# Editing a nanobody against a Deltaproteobacteria UPF0235 protein

A phenylalanine sits beside a histidine on a loop of UPF0235 protein DRG39_03275, from a Deltaproteobacteria bacterium. That loop and the neighbouring strands form the site for our binder, a 121-residue nanobody.

Target: MALLRVRVIPKASKQQIIREGDRVKIKLVSPPQDGRANKELKQLLSKRLKIPKSNIKIVSGEHFREKNISIHGLSLEEILERLG

Starting nanobody: QVQLQESGGGLVQPGGSLRLSCAASGRTSGNYVTSWFRQAPGKEREFVAVANWRKGITFYADSVQGRFTVSRDDAKNTVYLQMNSLKPEDTAVYYCAIEAYPSPDGPYLYWGQGTQVTVSA

This is the structural model for those sequences.
């Protein structure tokens, strides 16, 4: 299980993943309210990492742009390689 | 409104132990996430630990894994960071942060003022 640090930018024109050192900036189309961006975030990570959404949990920052996300089944190195 | 106060820092020899406290006051209902960070002079603030008390999930930075433990005392509204087998590299100002819901308008992230930990012979 690995912890991925993410900064979310909601209401973007398209989805985009940008690596910023030891964290990742993720642009999402959905608005930030009431879990819409969070749902899109999990779906995007599941697709890019090729793992089930159930392996992806928001540990902190559920309602903030800065989030810590637990990811089962991959090391942090593998995660950053697949997102990068 | 929530205020956080860290305490328990100090000077300790290598191999020693300290327990930091993060006491929250004010409206803290819905507080289920606590994080610890540290910042050494001339360095960027670094993640130490995060606990999601609702989900039962805790993570530690690799540099502290197996040596540091986060715990909570709900009766005292206080979170602890137990630091064992301390090294000079652990020298830093330690900060706690919590996510809290003091009003229906939304959640807030609150930070403490920091407490100094110095590990020196």
């Amino acid at each position: 299980m690995a912890l991925l640090r993410v900064r979310v930018i909601p209401k973007a024109s398209k989805q985009q993943i940008i690596r910023e050192g030891d964290r990742v900036k993720i642009k999402l189309v959905s608005p930030p309210q009431d879990g819409r961006a969070n749902k899109e975030l999990k779906q995007l990570l599941s697709k890019r990492l090729k793992i089930p959404k159930s392996n992806i949990k928001i540990v902190s920052g559920e309602h903030f742009r800065e989030k810590n996300i637990s990811i089962h089944g991959l090391s942090l190195e593998e995660i950053l390689e697949r997102l990068g | 409104q929530v205020q956080l106060q860290e305490s328990g820092g100090g000077l300790v020899q290598p191999g020693g132990s300290l327990r930091l406290s993060c006491a929250a006051s004010g409206r803290t209902s819905g507080n289920y996430v606590t994080s610890w960070f540290r910042q050494a002079p001339g360095k960027e603030r670094e993640f130490v630990a995060v606990a999601n008390w609702r989900k039962g999930i805790t993570f530690y930075a690799d540099s502290v894994q197996g040596r540091f433990t986060v715990s909570r005392d709900d009766a005292k509204n206080t979170v602890y960071l137990q630091m064992n087998s301390l090294k000079p590299e652990d020298t830093a100002v330690y900060y706690c942060a919590i996510e809290a819901y003091p009003s229906p308008d939304g959640p807030y992230l609150y930070w403490g003022q920091g407490t100094q930990v110095t590990v020196s012979a």

Every structure and binding outcome here was computed, and none was measured. Residues are numbered sequentially along each chain, without an antibody numbering scheme. Each variant was built from and compared with the parent, the best design up to that point.

## 1. L109->E

The binder's L109, in CDR3, only grazed the target's F64. The predicted effect of glutamate on binding was neutral. E109 grazed F64 too, so the leucine probably contributed little.

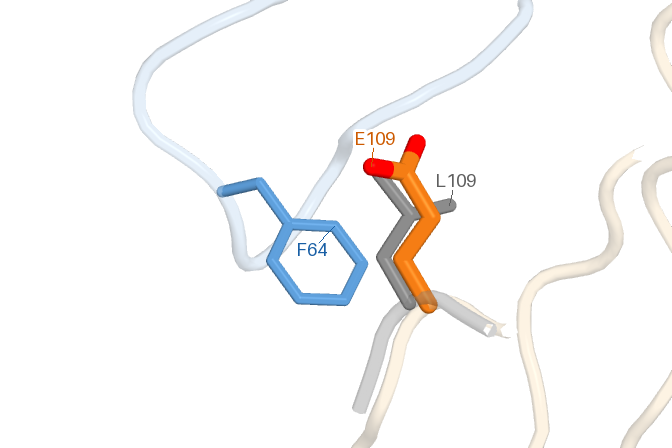
L109->E beside the target's F64, with the old side chain gray, the new one orange and the target's residues blue. Dashes in these pictures mark polar contacts in a single prediction; some don't hold up in repeat predictions, and the text doesn't count them.

## 2. V50->I

The binder's V50, in CDR2, rested against the target's V59. Isoleucine was expected to weaken the complex. No reliable pose emerged, leaving it unclear why one extra carbon hurt in this parent.

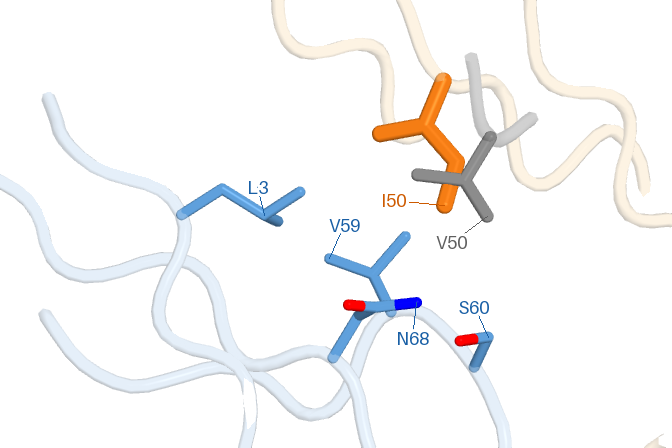
V50->I near the target's L3, V59, S60 and N68.

## 3. N52->R + I57->V + F59->W

In CDR2, N52 lay against the target's V59 and hydrogen-bonded to its backbone. The binder's I57 touched the target's K57 and V59, while its F59 covered the target's M1, A2, L3 and S70.

One would expect this variant to bind far more weakly than the parent. Its placement was uncertain, and no single edit could be blamed.

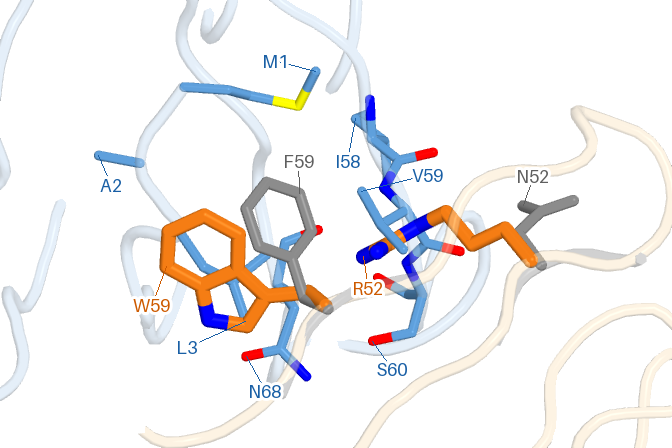
F59->W and N52->R, laid onto the parent's pose, near the target's L3, V59 and S60.

## 4. Y101->K + Y108->L + L109->Y

In CDR3, Y101 leaned on the target's H63 and hydrogen-bonded to it, while Y108 and L109 brushed the target's F64. The predicted verdict was a neutral change.

K101 and Y109 made no lasting contact, and the binder's P107 lost H63 and F64. However, its L108 settled against F64 and its P102 against H63, so gains may have offset losses.

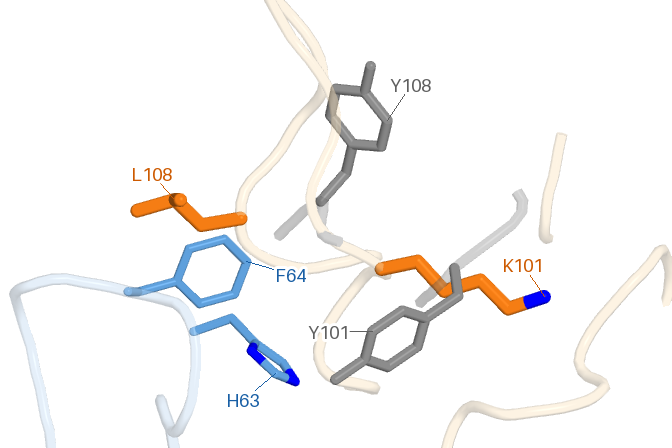
Y101->K and Y108->L by the target's H63 and F64.

## 5. V50->F + E99->I + Y101->S

The binder's V50 touched the target's V59, and its Y101 held H63. E99, in CDR3, lay against the target's S60 and F64 and hydrogen-bonded to the backbone of G61.

The computed effect on binding was strongly unfavorable, with no trustworthy pose. Isoleucine cannot make glutamate's side-chain hydrogen bond, though crowding by phenylalanine is also plausible.

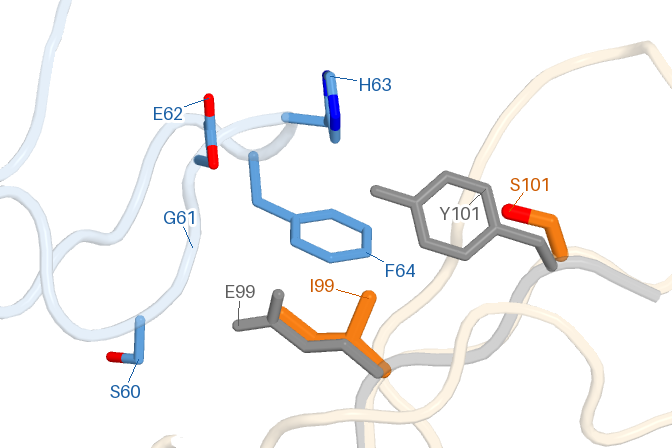
E99->I and Y101->S, laid onto the parent's pose, along the target's S60 to F64.

## 6. N52->W + F59->L + Y101->A

The binder's N52 bonded to the target's V59 backbone, its F59 covered the target's first residues, and its Y101 held H63. These edits were expected to weaken the complex greatly. The variant could not be placed reliably, perhaps because three separate contacts changed together.

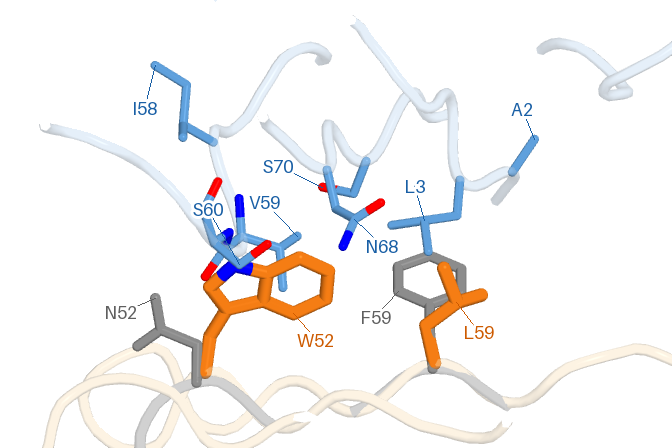
F59->L and N52->W, laid onto the parent's pose, near the target's A2, L3 and V59.

## 7. Y32->K + N52->I + P107->I

Y32, in CDR1, hydrogen-bonded to the target's E62. The binder's N52 bonded to the target's V59, and its P107 sat against H63 and F64.

One would expect much weaker binding from this variant. The pose was uncertain, and any attraction between lysine and E62 apparently failed to offset the losses.

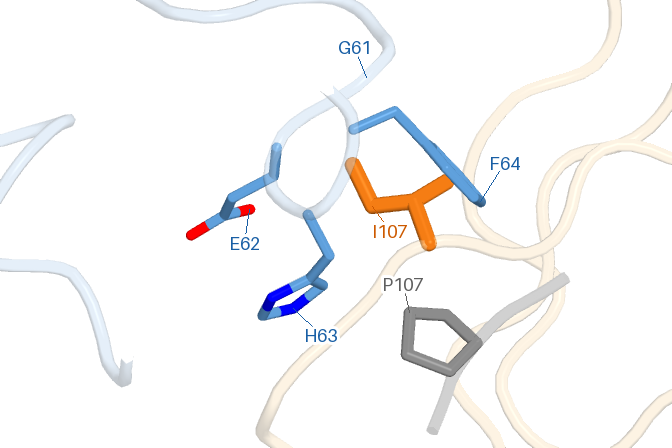
P107->I, laid onto the parent's pose, by the target's G61 to F64.

## 8. N52->G

This edit alone removed the binder's N52 side chain, which met the target's V59 and its backbone. The prediction was a far worse binder, without a dependable pose. Glycine offers neither the amide nor the packing surface, and it may also loosen CDR2.

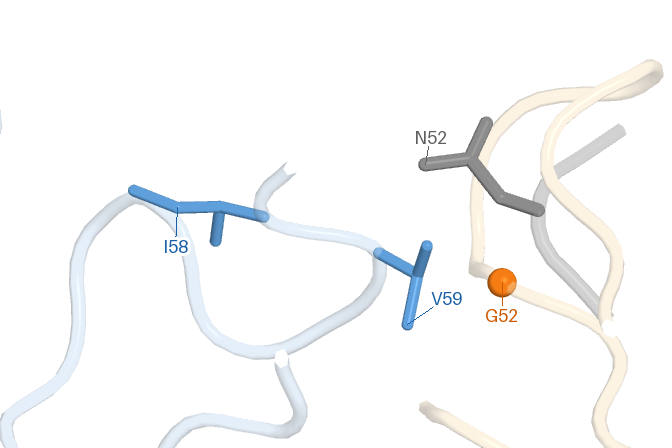
N52->G beside the target's I58 and V59.

## 9. Y108->F

The binder's Y108 skimmed the target's F64. The modelled effect of dropping its hydroxyl was neutral. F108 made the same faint contact, suggesting that the hydroxyl did little for the interface.

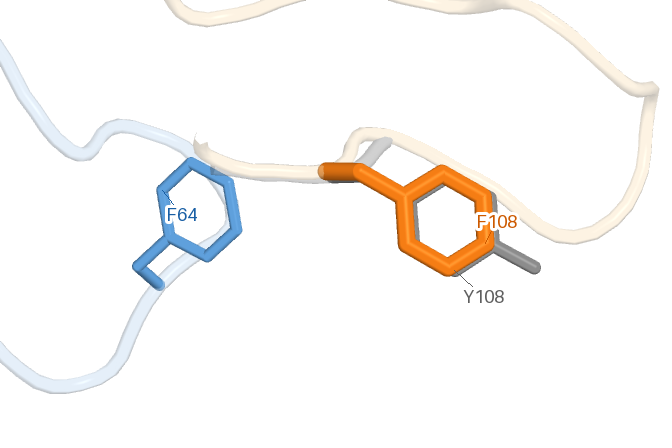
Y108->F beside the target's F64.

## 10. N52->L

Leucine replaced the binder's N52, the hydrogen-bond partner of the target's V59 backbone. It was expected to weaken the complex sharply, and no convincing pose was found. Leucine is close to asparagine in size but nonpolar, which points to the amide as the important feature.

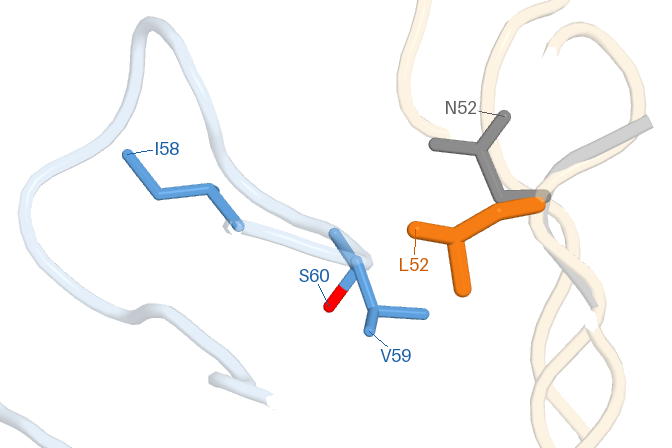
N52->L, laid onto the parent's pose, by the target's I58, V59 and S60.

## 11. N52->W

Tryptophan alone replaced the binder's N52, against the target's V59. One would expect this variant to bind far less tightly. Its placement was unresolved, but a bulky ring probably cannot reproduce the small amide's bond to the backbone. This edit could by itself account for variant 6.

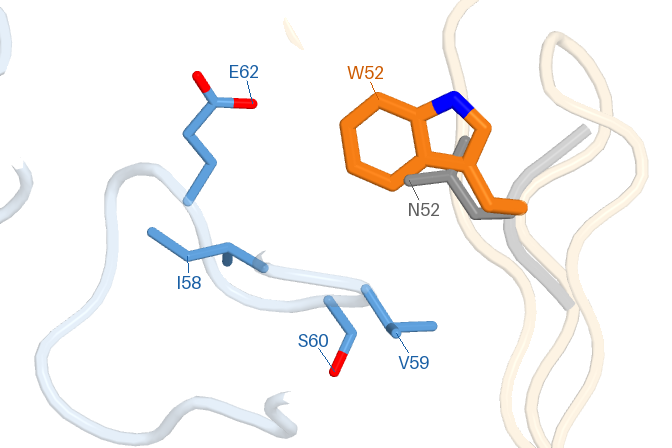
N52->W, laid onto the parent's pose, near the target's I58, V59, S60 and E62.

## 12. V33->M + Y101->D + L109->T

V33, in CDR1, rested on the target's S60. The binder's Y101 held H63, and its L109 grazed F64. The predicted verdict was a much poorer binder, with no settled pose. Methionine might crowd S60, or aspartate might repel the target's E62, but neither edit was tested alone.

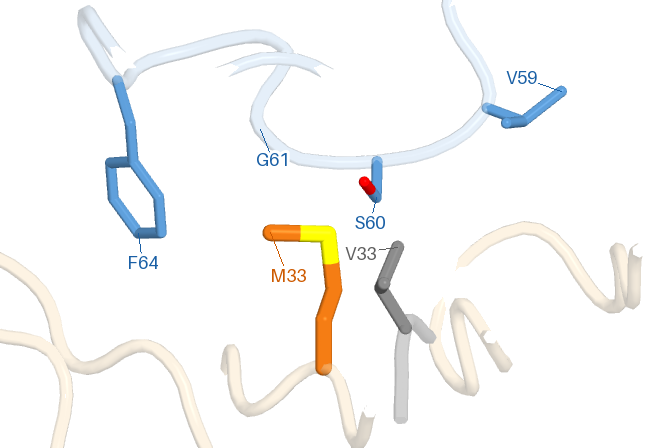
V33->M near the target's V59, S60, G61 and F64.

## 13. L109->R

Arginine replaced the binder's L109, still only brushing the target's F64. The predicted effect on binding was favorable, and this variant became the parent.

R109 lay properly against F64, although the binder's Y101 lost its hydrogen bond to H63. Arginine's long, positively charged side chain suits an aromatic ring, which may explain why it helped where glutamate had not.

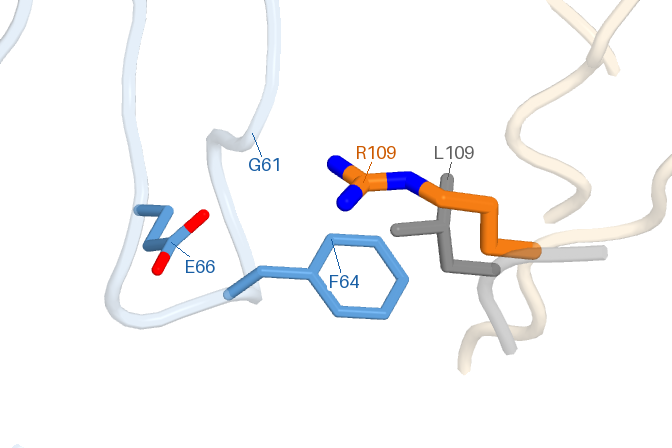
L109->R near the target's G61, F64 and E66.

## 14. I57->D

The binder's I57 lay across the target's K57 and V59. Aspartate was expected to weaken the complex, and the pose became uncertain. A nearby lysine might seem to invite an acid, but the nonpolar contact with its stem and the valine probably mattered more.

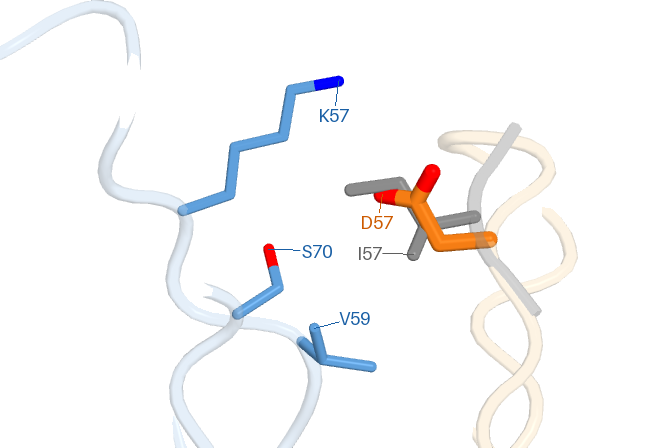
I57->D near the target's K57, V59 and S70.

## 15. V50->I + Y101->V + Y108->G

The binder's V50 touched the target's V59, its Y101 leaned on H63, and its Y108 skimmed F64. One would expect this variant to bind more tightly than the parent, and all three edits were carried forward.

I50 reached the target's N68 as well as V59, while V101 and G108 only brushed H63 and F64. The binder's R109 gained a hydrogen bond to the backbone of the target's E66. Removing two large rings may have let CDR3 settle differently. V50->I alone had hurt in variant 2, so its effect seems to depend on context, and no single edit earns the credit.

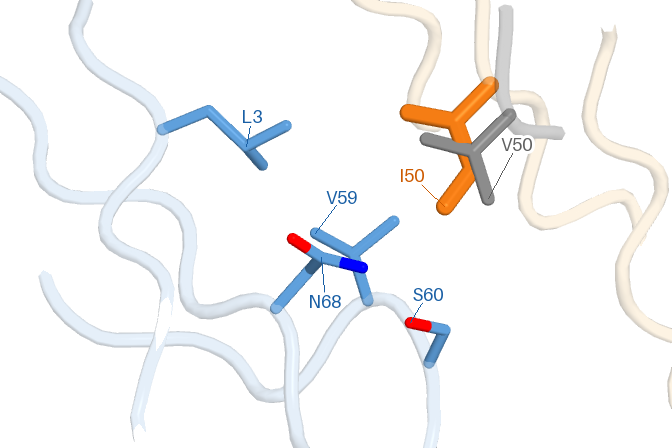
V50->I among the target's L3, V59, S60 and N68.

## 16. F59->L + E99->T + P107->T

The binder's F59 covered the target's M1, A2 and L3. Its E99 met S60, G61 and F64, and its P107 met H63 and F64. The prediction was a far worse binder, with no reliable placement. Threonine is probably too short to reach the G61 backbone as glutamate did, but the other edits may have contributed.

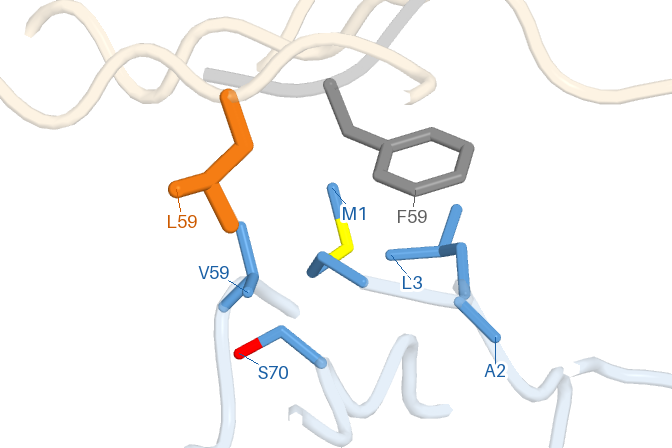
F59->L near the target's M1, A2, L3, V59 and S70.

## 17. N52->L + F59->L + G108->V

The binder's N52 bonded to the target's V59, its F59 covered M1 to L3, and its G108 grazed F64. The computed effect on binding was strongly unfavorable.

The nanobody adopted a different pose, with both leucines against the target's V59 and V108 making no stable contact. Losing the asparagine's hydrogen bond was a likely cause, given variant 10.

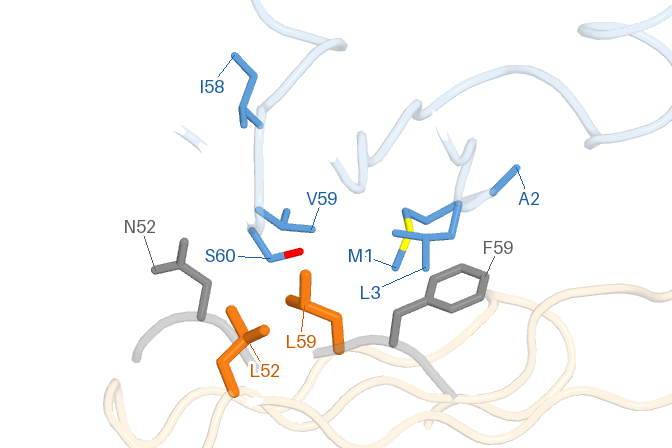
F59->L and N52->L near the target's M1 to L3 and I58 to S60.

## 18. K55->L

K55, in CDR2, hydrogen-bonded to the backbone of the target's I58. Leucine was expected to strengthen the complex, and the edit was kept.

L55 gave up that bond and nestled against the target's K57. It probably gained by covering the lysine's nonpolar stem and removing a positive charge from beside another.

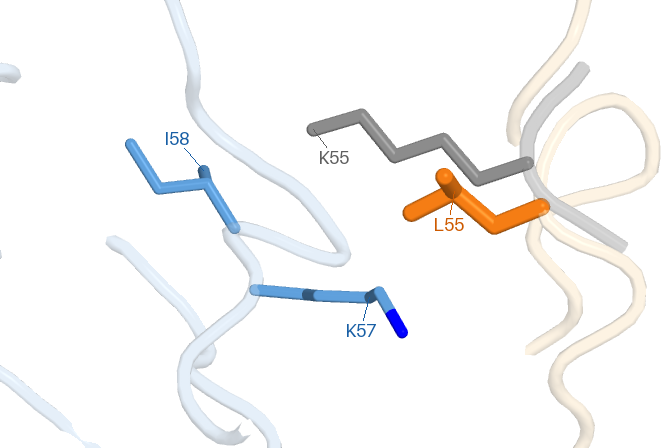
K55->L beside the target's K57 and I58.

## The overall best design

Variant 18 was the best, carrying V50->I + K55->L + Y101->V + Y108->G + L109->R. It was predicted to bind far better than the start, with a confidently modelled interface.

Final nanobody: QVQLQESGGGLVQPGGSLRLSCAASGRTSGNYVTSWFRQAPGKEREFVAIANWRLGITFYADSVQGRFTVSRDDAKNTVYLQMNSLKPEDTAVYYCAIEAVPSPDGPGRYWGQGTQVTVSA

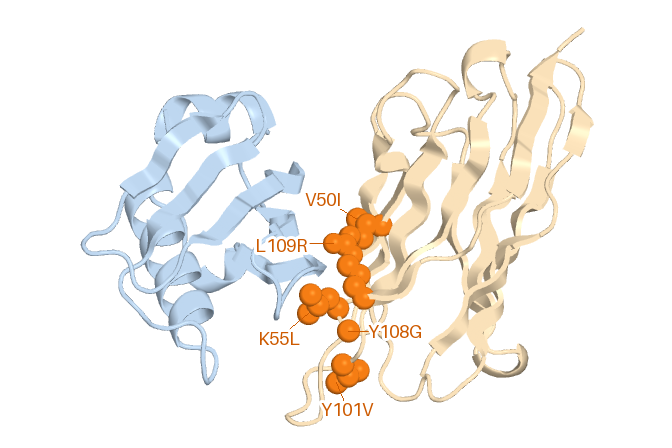
The final complex, with the target pale blue, the binder pale orange and the side chains that differ from the start as orange spheres.

## What this target wants

Along the target's K57 to S60 strand, the predictions favor asparagine at binder position 52, bonded to the V59 backbone. Around it they favor aliphatic side chains: V33 against the target's S60, I50 against V59 and N68, L55 against K57, and I57 against K57 and V59. Isoleucine at 50 was favored only alongside the CDR3 edits.

At the target's loop, they favor R109 against F64, with E99 bonded to the G61 backbone and P107 against H63. The binder's F59 covers the target's A2 and L3. Support for keeping V33, F59, E99 and P107 is less direct, since each changed only in combinations. The tyrosines at 101 and 108 appeared dispensable.

The predictions argue most strongly against replacing N52, whether with something smaller, larger or merely nonpolar. They also disfavor aspartate at binder position 57, and prefer leucine to lysine at 55, beside the target's K57.